The binder covered a surface formed by the N-terminal helix and nearby cysteine-bearing loops of its target, the NIF system FeS cluster assembly NifU N-terminal domain-containing protein from Candidatus Pelagibacteraceae. The starting design, a 79-residue minibinder, met this surface mainly through two helices.

Target sequence: MDLEILKIASNTENHKVVKNHTHLSKNKNPICGDEMEISLLVKNDVIEDIGYQCKSCVYCQASVSMLSIKIKNKKIDQIKHLFSSVESFFDNTEIKINKEWQDFKKILNKKNISRKECLLLPFRTISKALKFKL

Starting design: NADNPELYTINEIREMIRRLSRLLKQKKERLEEFKKEKSPNAPMIVRSTKEDIAAIEYYLKRFKIQLKISIRQGKTPDQ

Co-folded model of the target and the binder:
């Protein structure tokens, strides 16, 4: 396990429940057993706040920690391309993506492919909350 | 090499030790809870939690050793 995974997972600033949430979703990964709850405050198509609770491995914790930081204060339209491209990170080291999302290559890569479903659970849980078609 | 504690300043090492120690405490507490769960996924979660604990303990040991070395070398907090 790379130290980078632990560094990212150790950032718990959004490890919370957003009490005035507009969107709430729960999801489970049947393969690794990880469980997650996402609460969002969305106003005028902006994700103003995000919180997560999880029973998960550090790969899932790193993924949801980074994702919560990066999408906070973004418009829903700004994140759609990232969410539609997420699986391509594991197959394509030369993936073309906006600079603002480049840090996801630190966790979403071939080196971590054995933990792909753990890493993707936060994306699927948020997609469920926002009703994205992936 | 981001995995090498020698490349971190004393302040960064202290912050890493605080963050990893908090994460380790959380994982150890969750391990005891998962051991008591009767769900079909509990054995898998216990195994992965033990793996997480082992990885955290490995880096904590290395950072704690490097902190002592860096202090002995007379480095300032920003070195």
């Amino acid at each position: 396990m790379d130290l980078e995974i632990l560094k990212i997972a150790s950032n718990t600033e959004n490890h919370k429940v957003v009490k005035n949430h507009t969107h709430l979703s729960k999801n489970k990964n049947p393969i690794c057993g990880d469980e997650m709850e996402i609460s969002l405050l969305v106003k005028n198509d902006v994700i103003e706040d995000i919180g997560y609770q999880c029973k998960s491995c550090v790969y899932c914790q790193a993924s949801v920690s980074m994702l919560s930081i990066k999408i906070k204060n973004k418009k829903i339209d700004q994140i759609k391309h990232l969410f539609s491209s997420v699986e391509s990170f594991f197959d394509n080291t030369e993936i073309k993506i906006n600079k603002e999302w480049q840090d996801f290559k630190k966790i979403l890569n071939k080196k971590n492919i054995s933990r792909k479903e753990c890493l993707l659970l936060p994306f699927r849980t948020i997609s469920k909350a926002l009703k994205f078609k992936l | 090499n981001a995995d090498n504690p020698e490349l971190y300043t004393i302040n960064e090492i202290r912050e890493m030790i605080r963050r990893l120690s908090r994460l380790l405490k959380q994982k150890k507490e969750r391990l005891e809870e998962f051991k008591k769960e009767k769900s079909p996924n509990a054995p898998m979660i216990v195994r992965s939690t033990k793996e997480d604990i082992a990885a955290i303990e490995y880096y904590l040991k290395r950072f704690k050793i490097q902190l002592k070395i860096s202090i002995r070398q007379g480095k300032t907090p920003d070195q």

All structures and outcomes were computed by a model, and none was measured experimentally. Mutations always refer to the binder, as do residues not marked as the target's.

## Trial 1

Q26R + M44S + Y59K was predicted to impair binding relative to the start. Y59, on helix 2, had hydrogen-bonded to the backbone of target M1 and L3 and covered target D2, L3 and L6; lysine kept only the L6 contact. R26 lost the bond to target Q61. A new bond from S44 to the target C32 backbone apparently did not compensate.

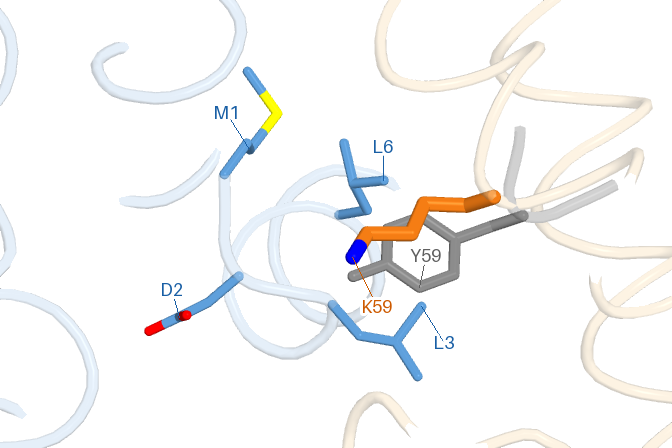
Y59K beside target M1, D2, L3 and L6, with the old side chain gray, the new one orange and target residues blue. The close-ups each come from a single predicted structure, whose polar contacts are dashed; the description keeps to bonds found in a majority of the models.

## Trial 2

A2V + S48D + D52W scored above the start and became the working design. V2 packed against target E4, and D48 formed a salt bridge with target R115, which serine had only grazed. W52 traded a backbone hydrogen bond for packing across target M1, I5, L6, V58 and Y59. Charge pairing and nonpolar burial could both have contributed.

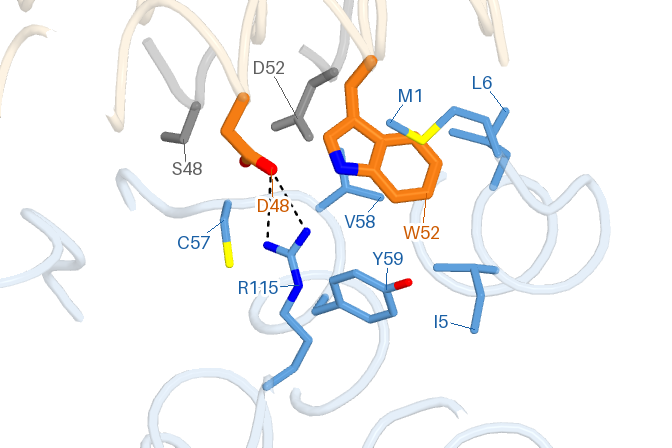
D52W and S48D with target M1, I5, L6, V58, Y59 and R115.

## Trial 3

R19H + F34L + A55H gave a large predicted loss, and the model could not place the binder reliably. R19 had lain against target S10 and N11, F34 against target G33, and A55 against target M1. Histidine may have been too short at 19 or too bulky at 55.

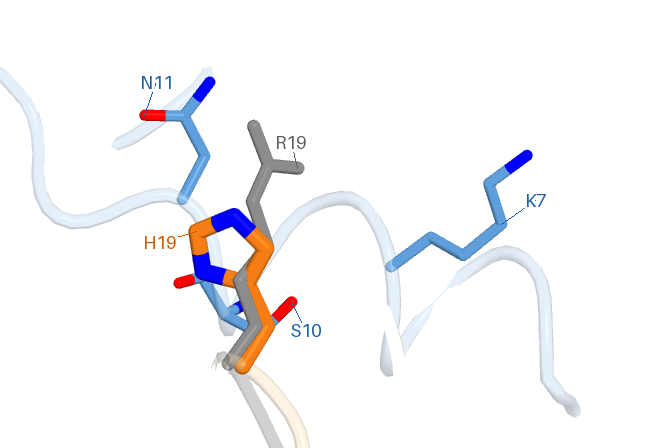
R19H, laid onto the earlier design's pose, near target K7, S10 and N11.

## Trial 4

With K27Y + I45N + Y59M, predicted affinity fell sharply. Y27 added hydrogen bonds to the backbone of target C57 and V58, but polar N45 largely withdrew from target C32. M59 still met target L3 and L6, while neighboring F63 left target L3. Lost nonpolar packing may have outweighed the added bonds.

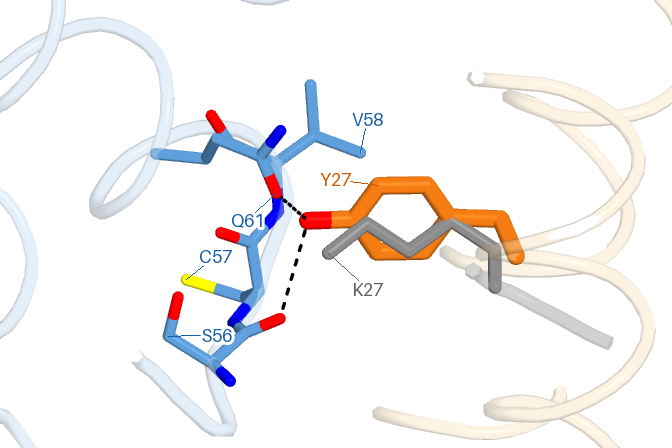
K27Y beside target S56, C57, V58 and Q61.

## Trial 5

V2F + E51W + W52M scored far below the working design. Of the former tryptophan's partners, M52 retained only target L6 and V58. F2 and W51 found contacts at the target's N-terminal end, but the binder shifted, separating M16 and R19 from target K7, S10 and N11. The new rings may have displaced helix 1.

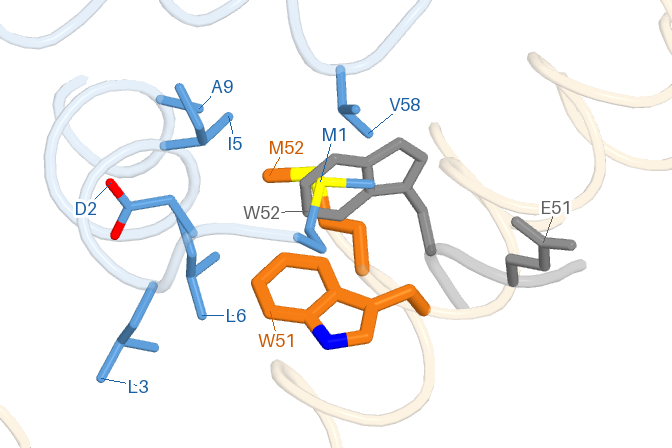
W52M and E51W with target M1, D2, L3, I5, L6 and V58.

## Trial 6

K27Q + N41H + K50R left predicted binding about the same and was not retained. Q27 kept the backbone bond to target S56 and the packing with target V58, losing the bond to target Q61, so a positive charge seemed dispensable here. H41 exchanged a hydrogen bond for packing at target I31, and position 50 remained off the interface.

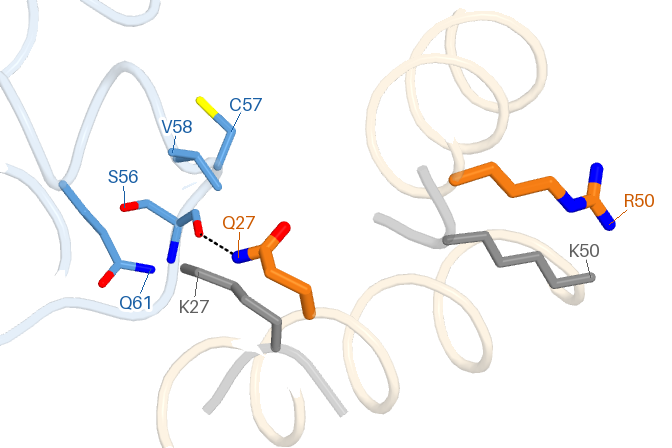
K27Q and K50R, shown with target S56, C57, V58 and Q61.

## Trial 7

Y8H + L23I + E51Y was much less likely to bind, by the model, which found no dependable arrangement. L23 had contacted target S10, E51 had contacted target M1, and Y8 had been peripheral. Beta-branched isoleucine may have fitted helix 1 poorly, although no new contacts were available to support this.

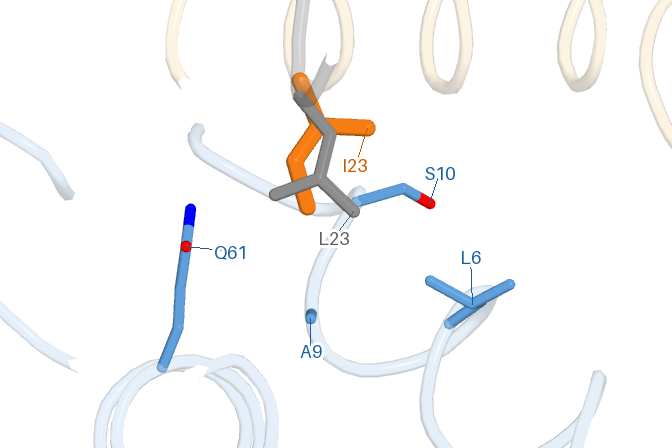
L23I near target L6, A9, S10 and Q61.

## Trial 8

L20V + R22Y + L23Y was predicted to impair binding severely, leaving the binder's position uncertain. R22 had hydrogen-bonded to target T12, L23 had rested on target S10, and L20 had skimmed target L6. Adjacent tyrosines may have crowded the end of the target's first helix.

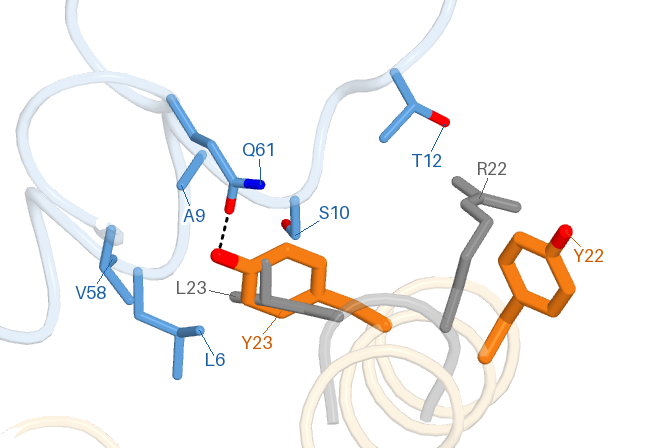
L23Y and R22Y with target L6, A9, S10, T12, V58 and Q61.

## Trial 9

Y8W + W52E + R72A scored level with the working design, which was kept. E52 gave up much of the tryptophan's packing but still touched target M1 and V58 and bonded to the latter's backbone, suggesting that a polar anchor could substitute for bulk. W8 stayed marginal, and position 72 made no lasting contact.

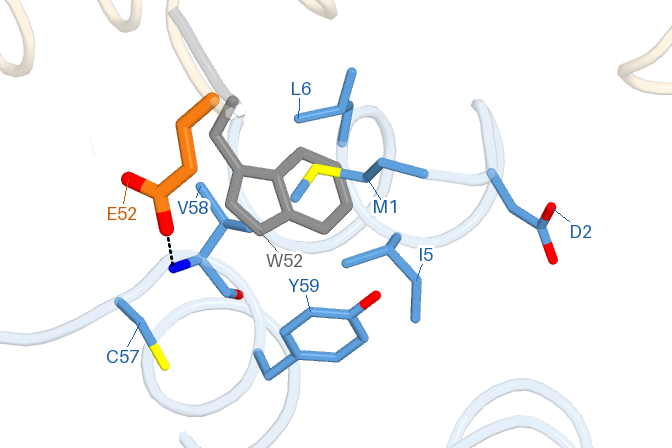
W52E among target M1, I5, L6, C57, V58 and Y59.

## Trial 10

R30K + D48Y + I56L produced a predicted loss. R30 had formed a salt bridge with target D34 and a bond to the target C32 backbone; lysine, despite its matching charge, held neither. Y48 abandoned the salt bridge with target R115 for target C32, S56 and C57, and the binder moved. L56 preserved the contact with target L6.

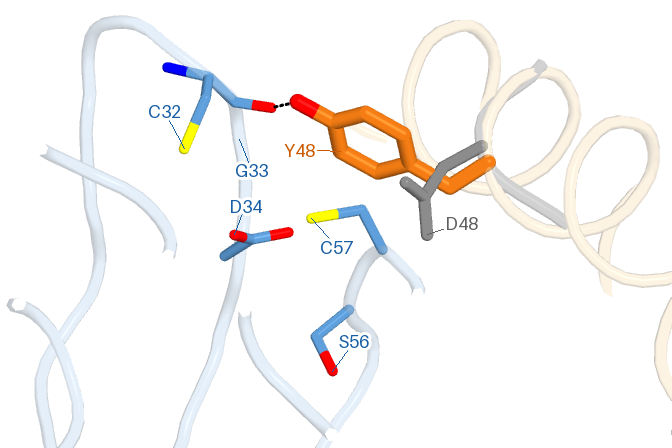
D48Y, with the old binder laid onto the new pose, near target C32, G33, D34, S56 and C57.

## Trial 11

Predicted affinity fell steeply with R30I + Y59E + F63Y. In a shifted pose, I30 lay against target K55, unable to reproduce arginine's polar bonds. E59 lost target L6, and Y63 left target L3. The more polar side chains probably suited these two leucines poorly.

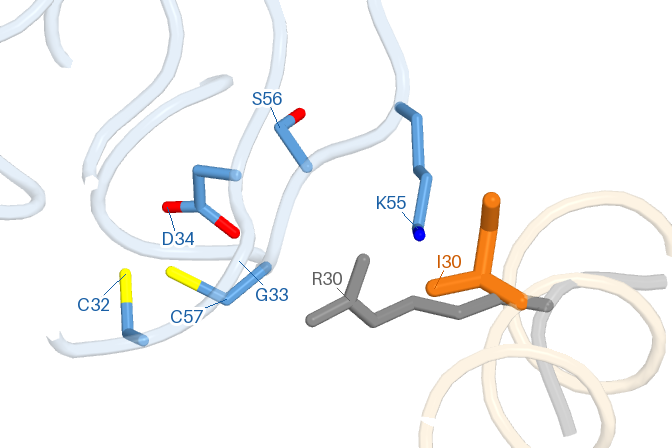
R30I beside target C32, G33, D34, K55, S56 and C57.

## Trial 12

L20R + Q26V + F63W brought a large predicted loss, with no reliably modelled complex. Valine could not supply Q26's hydrogen bond to target Q61. Arginine would have put a charge near target L6, and tryptophan a larger ring against target L3; any of these changes could have been responsible.

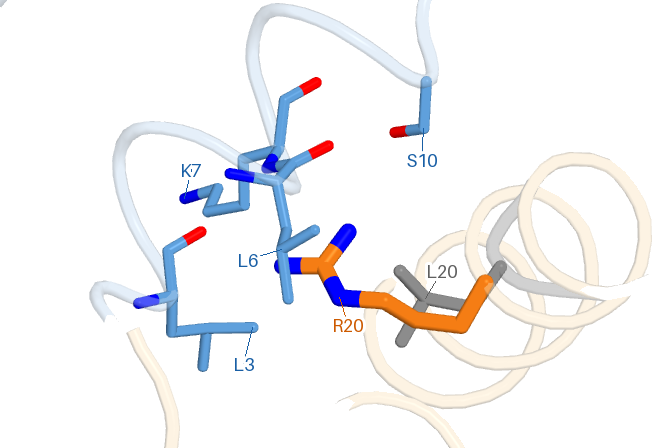
L20R, laid onto the earlier design's pose, near target L3, L6, K7 and S10.

## Trial 13

V2A + L23V + Q26N scored below the working design. Each side chain became shorter: A2 scarcely reached target E4 and N26 lost target Q61, although V23 still met target S10. The binder resettled, with R19 and R22 releasing target S10, N11 and T12, perhaps because the longer residues had helped to seat it.

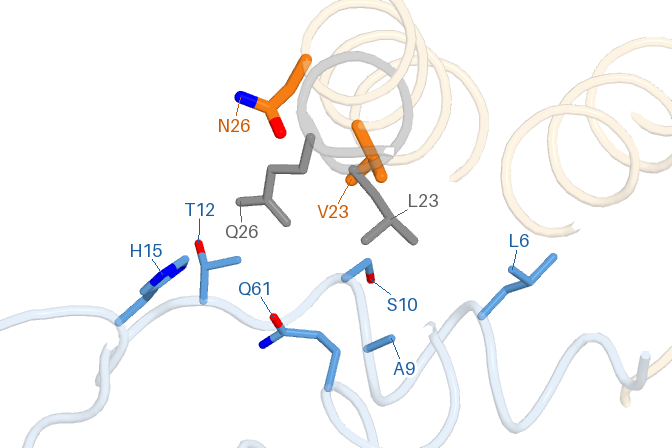
L23V and Q26N with target L6, A9, S10, T12, H15 and Q61.

## Trial 14

D3F + Y8M + K27L made binding far less likely, by the model. L27 stayed against target V58 but could not hydrogen-bond to target S56 or Q61, and M8 was disengaged. F3 covered target L3, L6 and K7 while M16 and Y59 lost contacts there, suggesting competition for the same surface.

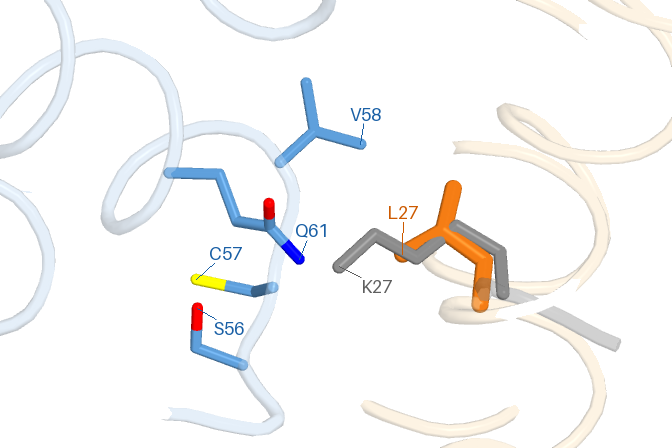
K27L beside target S56, C57, V58 and Q61.

## Trial 15

D3I + F34M + Y59L was predicted to impair binding greatly. I3 packed against target L3 and K7, and L59 kept the tyrosine's packing partners. However, M34 lost target G33, and R30 lost its salt bridge with target D34. A flat ring at 34 may fit the exposed glycine better than a flexible chain.

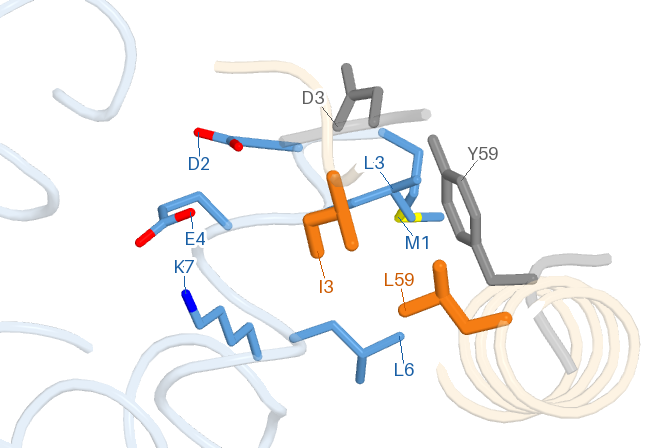
Y59L and D3I with target M1, D2, L3, E4, L6 and K7.

## Trial 16

With D3N + K27Q + W52D, predicted affinity rose, and this variant became the working design. N3 removed a negative charge near target D2 and bonded to the backbone of target L3 and E4. The restored D52 regained its bond to the target V58 backbone and paired with target R115, while Q27 held target S56 and V58. Better charge matching was a plausible cause, though no mutation was tested alone.

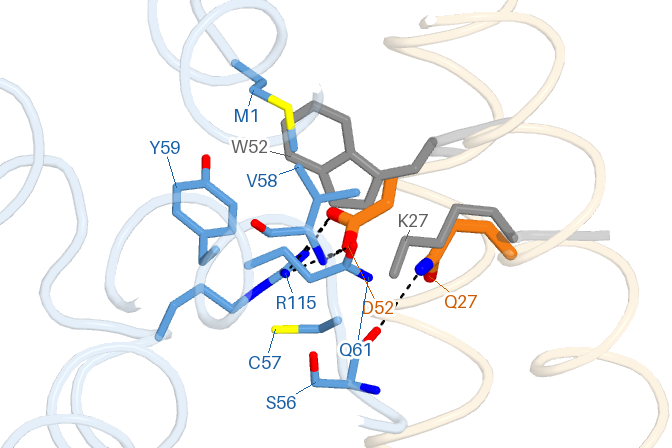
W52D and K27Q with target M1, S56, V58, Q61 and R115.

## Trial 17

Y8Q + Q27L + I45Y scored far below the new working design. Q8 lost target L3, and leucine at 27 again forfeited the backbone bond to target S56. Y45 gained packing and a hydrogen bond at target P30, but V2 and N3 lost contacts with the target's first helix, suggesting a loosened N-terminal loop in the binder.

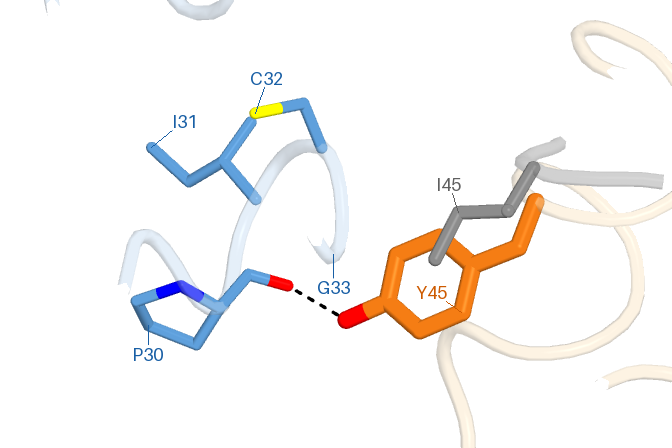
I45Y against target P30, I31, C32 and G33.

## Trial 18

L23F + E33R + E51D led to a predicted loss. F23 added packing with target A9 and Q61, and position 33 switched its salt bridge from target K55 to target E35. The shorter D51 hardly reached target R115, and D52 lost its bond to target V58, possibly outweighing the extra packing.

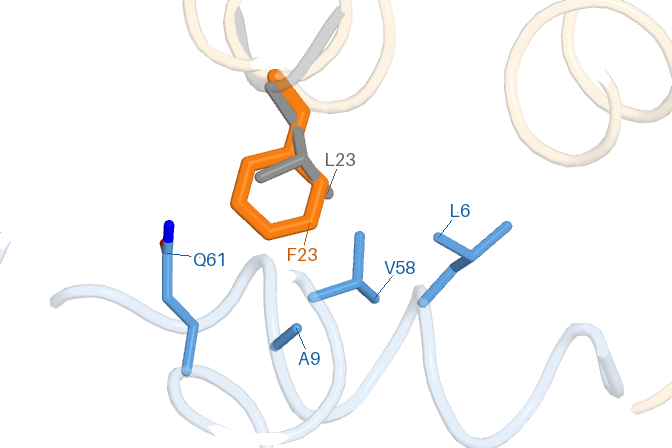
L23F among target L6, A9, V58 and Q61.

## Trial 19

V2I + R22V + F34W left predicted affinity essentially unchanged and was not carried forward. I2 kept target E4 and K7, and W34 kept target G33, as might be expected of conservative replacements. R22 had by then been marginal, so V22 gave up little. Q26 lost its bond to target Q61 without evident net cost.

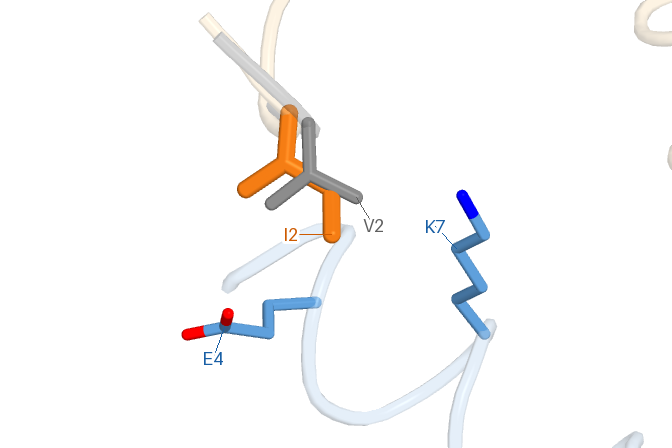
V2I beside target E4 and K7.

## Final design and interface preferences

The best design came from trial 16. It differed from the start by A2V + D3N + K27Q + S48D, scored far above it and had a confidently predicted interface.

Final design: NVNNPELYTINEIREMIRRLSRLLKQQKERLEEFKKEKSPNAPMIVRDTKEDIAAIEYYLKRFKIQLKISIRQGKTPDQ

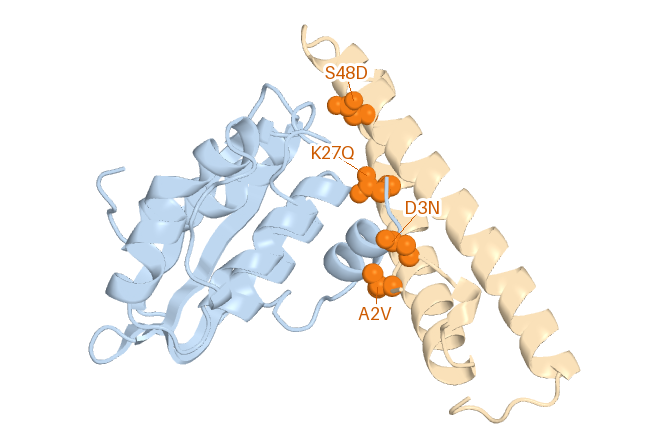
The final complex, with the target pale blue, the binder pale orange and side chains that differ from the start as orange spheres.

Because mutations came in groups, preferences at single positions remained inferences. The predictions favored acidic residues at 48, 51 and 52 around target R115, although tryptophan also served at 52. They favored arginine at 30 for target D34 and the adjacent backbone, glutamine at 26, and a flexible hydrogen-bond donor, glutamine or lysine, at 27 for the target S56 backbone.

Against target M1, L3, L6 and V58, the model preferred small A55, aromatic Y59 and F63, and leucines at 20 and 23. Target C32 and G33 suited I45 and an aromatic residue at 34, while the binder's N-terminal loop fared best with valine or isoleucine at 2 and neutral, polar asparagine at 3. The predictions argued against replacing L23, R30 or Y59, placing leucine at 27, putting charges against the target's leucines, and adding bulk at the expense of existing polar bonds.